# Design review: a minibinder against a bacterial hexapeptide transferase

The target is a bacterial protein of the transferase hexapeptide family, and the sequence used here may be a single domain of it.

Target sequence: MIIGNNCTIKCGVQLWDGIELEDNVFIGANVTFTNDMYPRSHNTNWVLQKTLVCKGASIGAGSTLLPGLTIGENAMIGAGSMVTKNIPAGEVWVGNPAHFVKKVGDV

The site combines a valine-rich strand surface, loops rich in glycine and alanine, and the target's C-terminal tail. The binder is a helical protein of 83 residues.

Starting binder: SEEELAERLIEDLAETGGNPEMAEVDMLAVAYNYGFLPSEKELERYWRRFAKENGYSEKEEREILKKHIEAHRRAVEVLRKNQ

Backbone model:
């Protein structure tokens, strides 16, 4: 587990060894980083499942992320989202399943 | 209920400290996840009650309210564009 500088991690968040947070990351309360892929369906091919939250990214409270995802630089995930895909840098995604709604900073 | 959801939105907005991008994202999240977004007037009413109950000054209440209303209007516009 690696945590960068100036991160904010709210209550109820568990960080385990496969999770890396870069600098200036915000993790809202009760965000769940899952790793409960069904192991018995893929026991013979081992790829290290790492979750990377890139610098400046924000994950809204109560969101759930599937294993092995990358959350791009400065991306913003709205509260209560189910994140099933990598999130490109600078994009705002919300929903269950999470989907793109705008770029950060657009008017 | 819609009232309970609106109250939780207000609590989350207060926690962000007036960051307008986070406020807009939280409002979008409520709209997309629950199919509900309080009207501007409902948001004002819930925010003023919350601010009074939590000891905000009148100046803080007004300044933060303006940011919430601006974020709400931006969120509504995003929802309209995605129709």
């Amino acid at each position: 587990m690696i945590i960068g500088n100036n991160c904010t991690i709210k209550c109820g968040v568990q960080l385990w060894d496969g999770i890396e947070l870069e600098d200036n990351v915000f993790i809202g309360a009760n965000v769940t980083f899952t790793n409960d892929m069904y192991p018995r369906s893929h026991n013979t091919n081992w790829v290290l499942q790492k979750t990377l939250v890139c610098k400046g990214a924000s994950i809204g409270a109560g969101s759930t992320l599937l294993p092995g995802l990358t959350i791009g630089e400065n991306a913003m995930i709205g509260a209560g989202s189910m994140v099933t895909k990598n999130i490109p840098a600078g994009e705002v995604w919300v929903g269950n399943p999470a989907h793109f709604v705008k770029k950060v900073g657009d008017v | 209920s819609e009232e309970e959801l609106a109250e939780r939105l207000i609590e989350d907005l207060a926690e962000t400290g007036g960051n307008p991008e986070m406020a807009e994202v939280d409002m979008l999240a409520v709209a997309y996840n629950y199919g509900f977004l309080p009207s501007e007037k409902e948001l004002e009413r819930y925010w003023r009650r919350f601010a009074k109950e939590n000891g905000y000054s009148e100046k803080e209440e007004r300044e933060i309210l303006k940011k919430h209303i601006e974020a709400h209007r931006r969120a509504v516009e995003v929802l309209r564009k995605n129709q």

Helix 2 supplies most of the starting interface, with additions from helices 1 and 4. Each variant is made from, and compared with, the best design so far, called the reference. All structures and outcomes here are computed predictions, and none comes from an experiment.

## Glutamate 21 to methionine, leucine 28 to glutamate, tyrosine 32 to alanine

For this binder, these edits are predicted to hinder binding. In the reference, Glu21 rests against target Met76 and hydrogen-bonds to the Gly105 backbone, while Tyr32 covers target Val94, His99 and Val101, with Leu28 nearby. The variant cannot be placed reliably. Removing the ring and bringing a charge near the valines may both cost something, but neither is isolated.

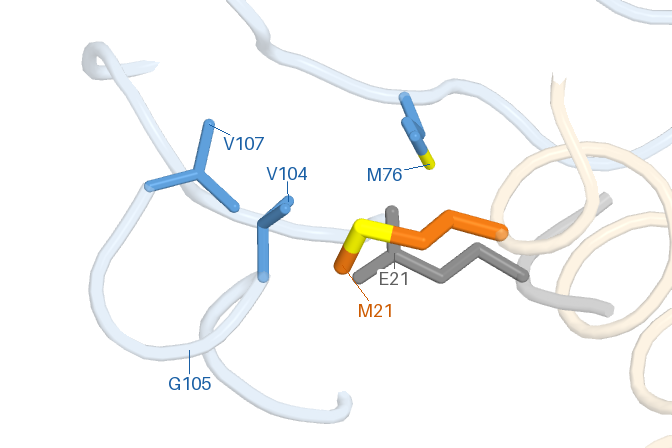
Glutamate 21 to methionine, with the old side chain gray, the new one orange, and target Met76, Val104, Gly105 and Val107 blue. Here and below, any dashes link polar atoms that lie close in one sampled model; some don't hold up in repeat predictions, and the text doesn't count them.

## Glutamate 15 to aspartate, glutamate 24 to tyrosine, valine 25 to asparagine

If the binder takes on these edits, its modelled engagement will likely be impaired. The reference sets Glu15 against target Lys10, Glu24 in a salt bridge with target Lys102, and Val25 against target Met76 and Val92. No dependable pose emerges, perhaps because tyrosine cannot keep the charge pair and asparagine suits a greasy patch poorly.

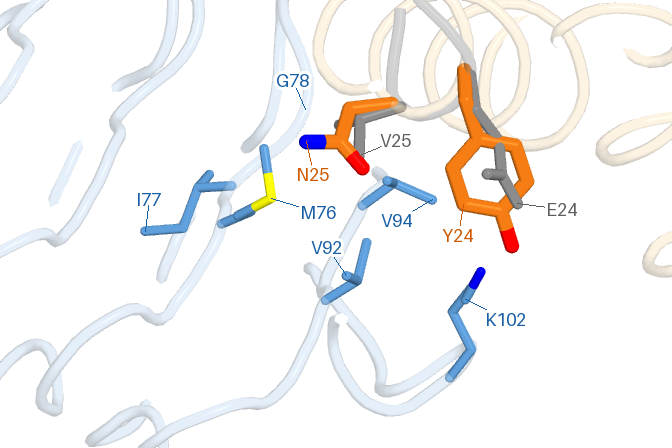
Valine 25 to asparagine and glutamate 24 to tyrosine, overlaid on the reference pose near target Met76, Val92 and Lys102.

## Aspartate 26 to glutamate

There is reason to expect that this edit makes binding neither stronger nor weaker. Asp26 only grazes target Ala79, and the longer glutamate also brushes Gly60, while binder Ala29 loses contact with target Val94. The starting design remains the reference.

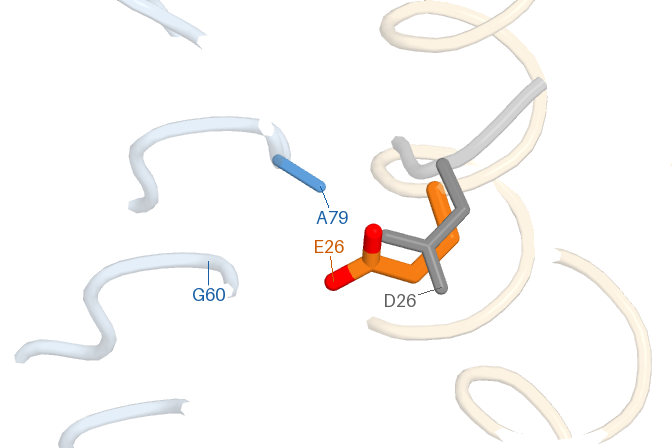
Aspartate 26 to glutamate beside target Gly60 and Ala79.

## Alanine 29 to threonine

Incorporating this edit is predicted to reduce affinity. Binder Ala29 nestles against target Gly78, Ala79 and Val94, and with threonine the placement becomes uncertain. The space probably leaves little room for a branched, polar side chain.

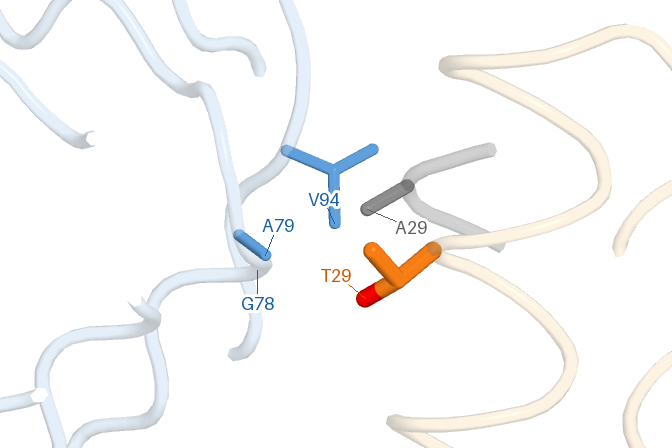
Alanine 29 to threonine beside target Gly78, Ala79 and Val94.

## Proline 20 to glutamine

For this binder, the edit is predicted to help binding, and the variant becomes the reference. Neither residue touches the target steadily. Elsewhere, Glu15 gains a backbone hydrogen bond to target Lys10, Met22 meets target Phe26, and Glu77 meets target Val107. Removing the rigid proline may let helix 2 settle differently.

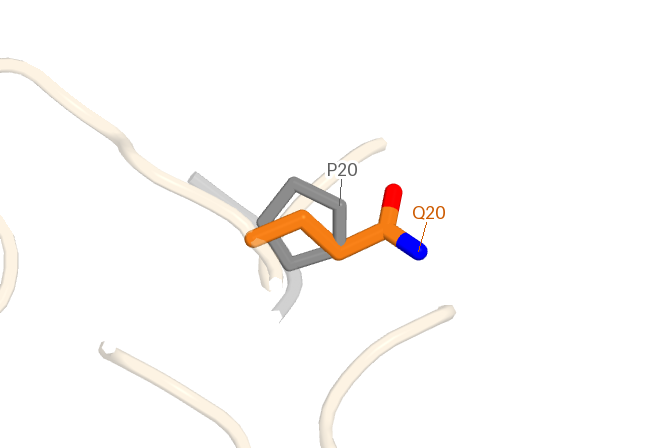
Proline 20 to glutamine, with no target residue close enough to draw.

## Alanine 6 to isoleucine, valine 25 to alanine, glutamate 77 to isoleucine

With these edits, modelled engagement will likely be enhanced, and all three carry forward. Position 6 has no steady target contact. Ala25 gives up valine's packing and only skims target Gly78, Val92 and Val94, while Ile77 offers target Val107 a hydrophobic partner in place of a charged one.

Binder Glu15 now hydrogen-bonds to the target's Ala29 backbone instead of Lys10, Glu24 adds packing against target Lys102, and Met22 shifts from target Phe26 and Met76 to Ser58. No single edit can take the credit.

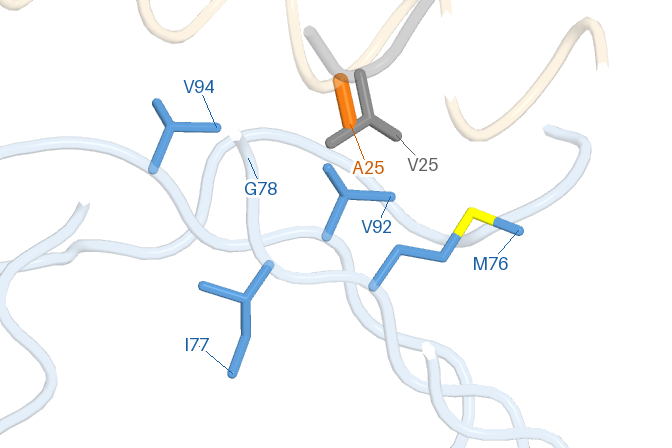
Valine 25 to alanine near target Met76, Gly78, Val92 and Val94.

## Glutamate 15 to serine, glutamate 24 to lysine, arginine 74 to glutamate

There is reason to expect that these edits make binding much weaker. In the reference, Glu15 and Arg74 hydrogen-bond to the backbones of target Ala29 and Asp106 respectively, and Glu24 pairs with target Lys102. The variant has no trustworthy pose. Serine may be too short for its bond, and Lys24 would face a like charge.

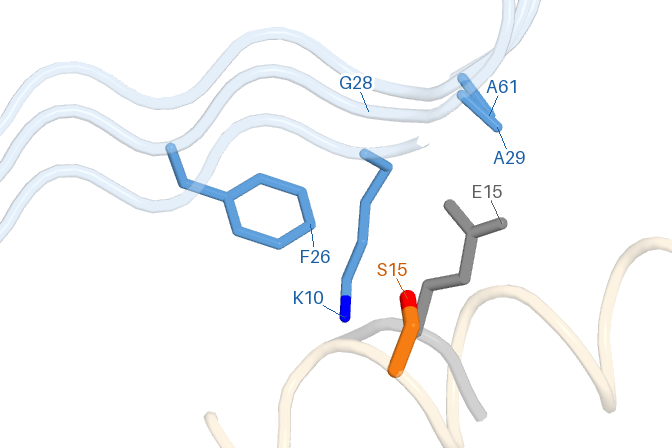
Glutamate 15 to serine near target Lys10, Phe26 and Ala29.

## Glutamate 24 to tyrosine

Incorporating this edit alone sharply reduces predicted affinity. Glu24 both lies against target Lys102 and balances its charge, and with tyrosine the binder finds no clear placement. The lost salt bridge is the likeliest cause, though the ring's bulk may contribute.

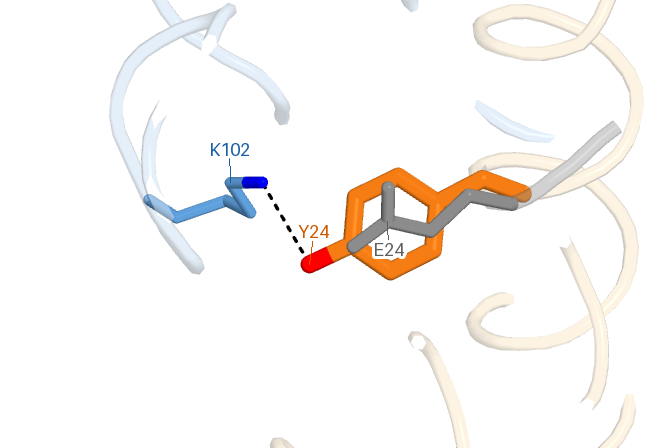
Glutamate 24 to tyrosine beside target Lys102.

## Aspartate 26 to glutamate in the current reference

For this binder, the edit is now predicted to hinder binding. Either acid touches target Ala79 and hydrogen-bonds to its backbone, so the local contacts do not explain the result. Binder Glu15 loses its bond to target Ala29, Glu21 gains a salt bridge with target Lys102, and Met22 returns to target Phe26 and Met76. With position 26 now engaged, extra length may nudge the whole binder.

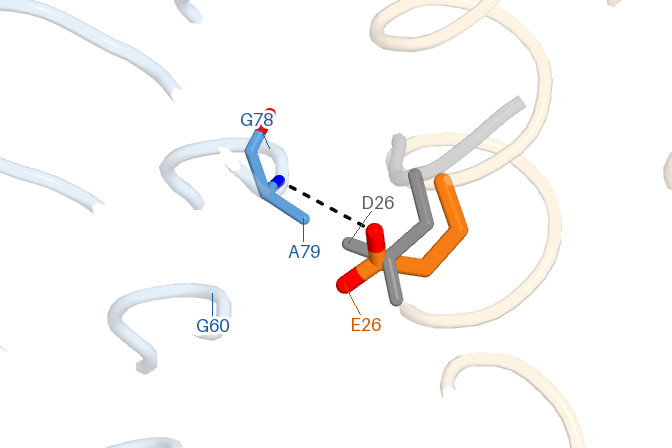
Aspartate 26 to glutamate near target Gly60, Gly78 and Ala79.

## Glutamate 21 to aspartate, aspartate 26 to glutamate, tyrosine 32 to glutamate

If the binder takes on these edits, engagement is expected to be impaired. Asp21 keeps glutamate's contacts and adds target Val104. Glu26 retains the bond to target Ala79 without the packing, and Glu32 hydrogen-bonds to target His99 but leaves Val101. Binder Asn33 gains a bond to the target backbone, while Glu15 and Arg74 lose theirs. Poorer cover of the valines is one possible cause.

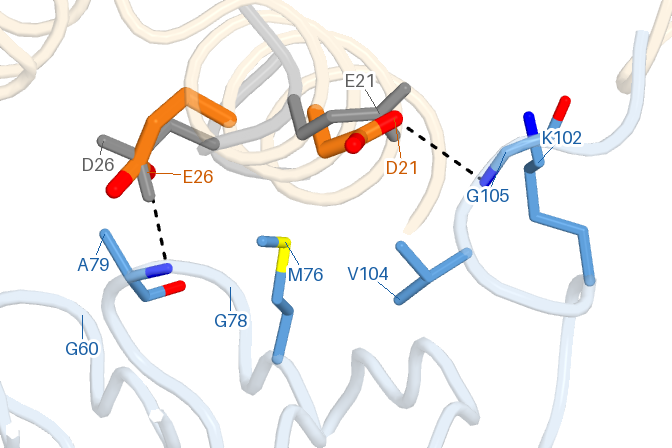
Glutamate 21 to aspartate and aspartate 26 to glutamate near target Met76, Ala79, Val104 and Gly105.

## Glutamate 21 to valine, asparagine 82 to tyrosine

These edits can be expected to make binding much weaker. Valine cannot reproduce Glu21's hydrogen bond to target Gly105, and tyrosine adds bulk where Asn82 just reaches target Val101. Without a reliable pose, the cause stays open.

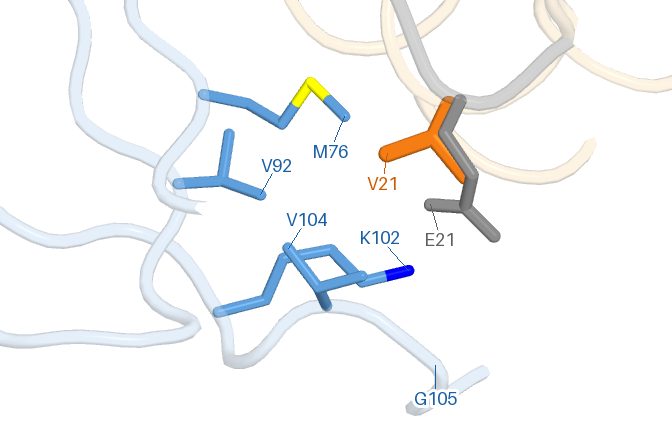
Glutamate 21 to valine near target Met76, Val104 and Gly105.

## Glutamate 61 to alanine

Incorporating this edit reduces computed affinity. Neither side chain at this helix 4 position holds a target contact. Binder Glu15 loses its bond to target Ala29, while Thr16 and Asn33 pick up target Phe26 and Gly95 respectively. The effect appears indirect.

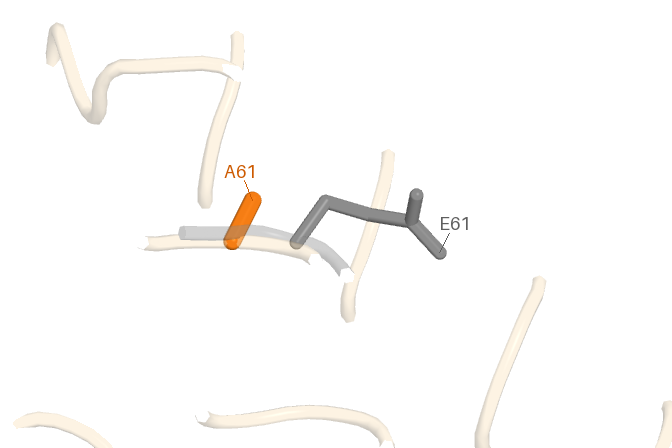
Glutamate 61 to alanine, with no target residue within drawing distance.

## Glutamate 15 to phenylalanine, glutamate 21 to leucine

For this binder, the pair is predicted to hinder binding severely. The two glutamates hydrogen-bond to the target backbone at Ala29 and Gly105. Hydrophobic side chains cannot do so, which may be why no convincing pose remains.

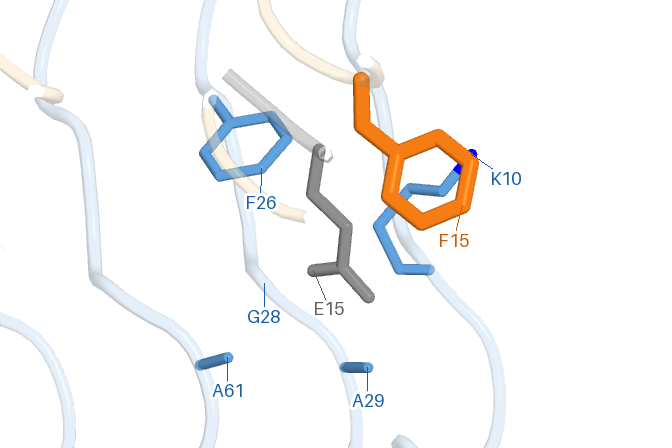
Glutamate 15 to phenylalanine near target Lys10, Phe26 and Ala29.

## Glutamate 2 to arginine, glutamate 4 to arginine, valine 30 to phenylalanine

If the binder takes on these edits, its modelled engagement will likely be greatly enhanced, and this variant becomes the reference. None of the three positions contacts the target steadily before or after, and binder Ala29 loses its packing against target Ala79, so contacts do not explain the gain. A less negative charge or better internal packing might contribute.

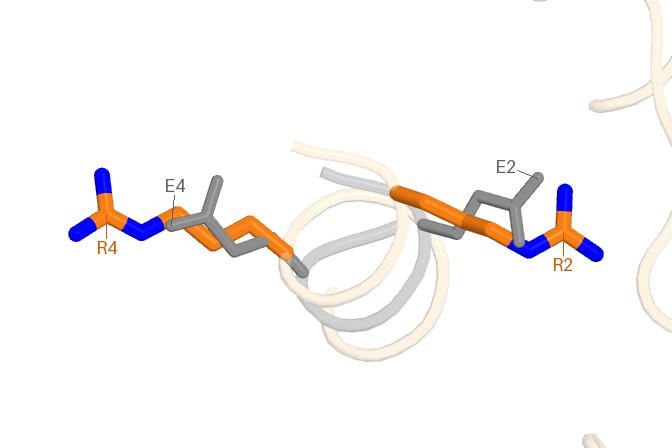
Glutamate 2 to arginine and glutamate 4 to arginine, with no target residue near enough to show.

## Aspartate 12 to glutamate, glutamate 15 to leucine, valine 78 to leucine

There is reason to expect much weaker binding from these edits. In the reference, Asp12 leans on target Ala79, Glu15 bonds to the target's Ala29 backbone, and Val78 lightly touches target Val101 and Lys102. The variant's placement is unresolved. Losing Glu15's bond is a plausible cause, as is crowding by the two enlarged side chains.

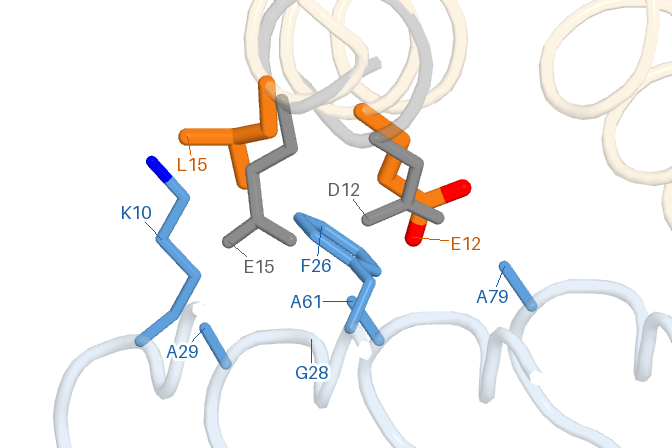
Glutamate 15 to leucine and aspartate 12 to glutamate near target Lys10, Ala29 and Ala79.

## Glutamate 21 to aspartate, arginine 74 to valine

Incorporating these edits is predicted to boost affinity, and both are kept. Asp21 loses the bond to target Gly105 but touches Val104 as well as Met76. Val74 gives up the bond to target Asp106, stays against Val107, and removes a positive charge near target Lys102, which binder Val78 now presses against. Binder Asp26 loses its packing with target Ala79. Relief of repulsion may drive the gain, though neither edit is isolated.

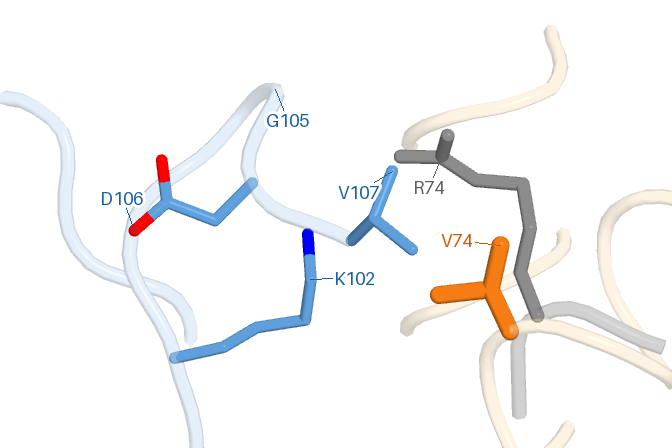
Arginine 74 to valine near target Lys102, Asp106 and Val107.

## What the target wants

This last variant is the best overall, with a confidently modelled interface and much better predicted binding than the start.

Final binder: SRERLIERLIEDLAETGGNQDMAEADMLAFAYNYGFLPSEKELERYWRRFAKENGYSEKEEREILKKHIEAHRVAVIVLRKNQ

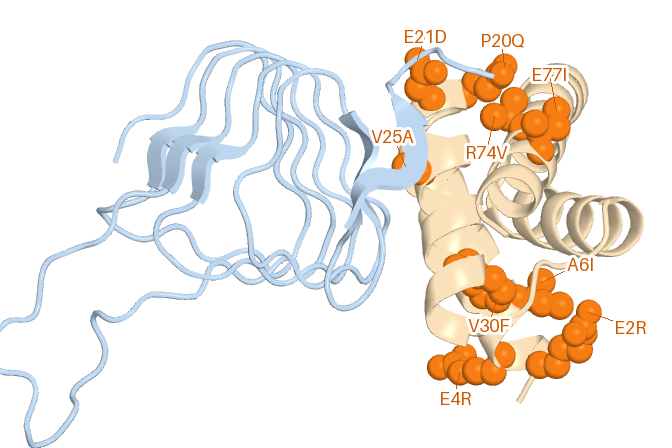
The final complex, with the target pale blue, the binder pale orange, and side chains that differ from the start as orange spheres.

The predictions favor glutamate at binder position 24, paired with target Lys102, and a small alanine at 29 against target Gly78 and Val94. At 26, aspartate reaches the target's Ala79 backbone, and glutamate is no better or worse depending on the design. Glutamine is preferred to proline at 20.

Evidence from combined edits is less direct. It favors Glu15 for bonding to the target backbone, an acid at 21 beside target Met76, Tyr32 over target Val94, His99 and Val101, and aliphatic residues at 74 and 77 around target Val107. Ile6 and Ala25 belong to a favorable set, as do Arg2, Arg4 and Phe30.

The predictions argue against hydrophobic replacements at binder positions 15 and 21, loss of the acid at 24 or the ring at 32, added bulk at 29, and probably positive charge near target Lys102.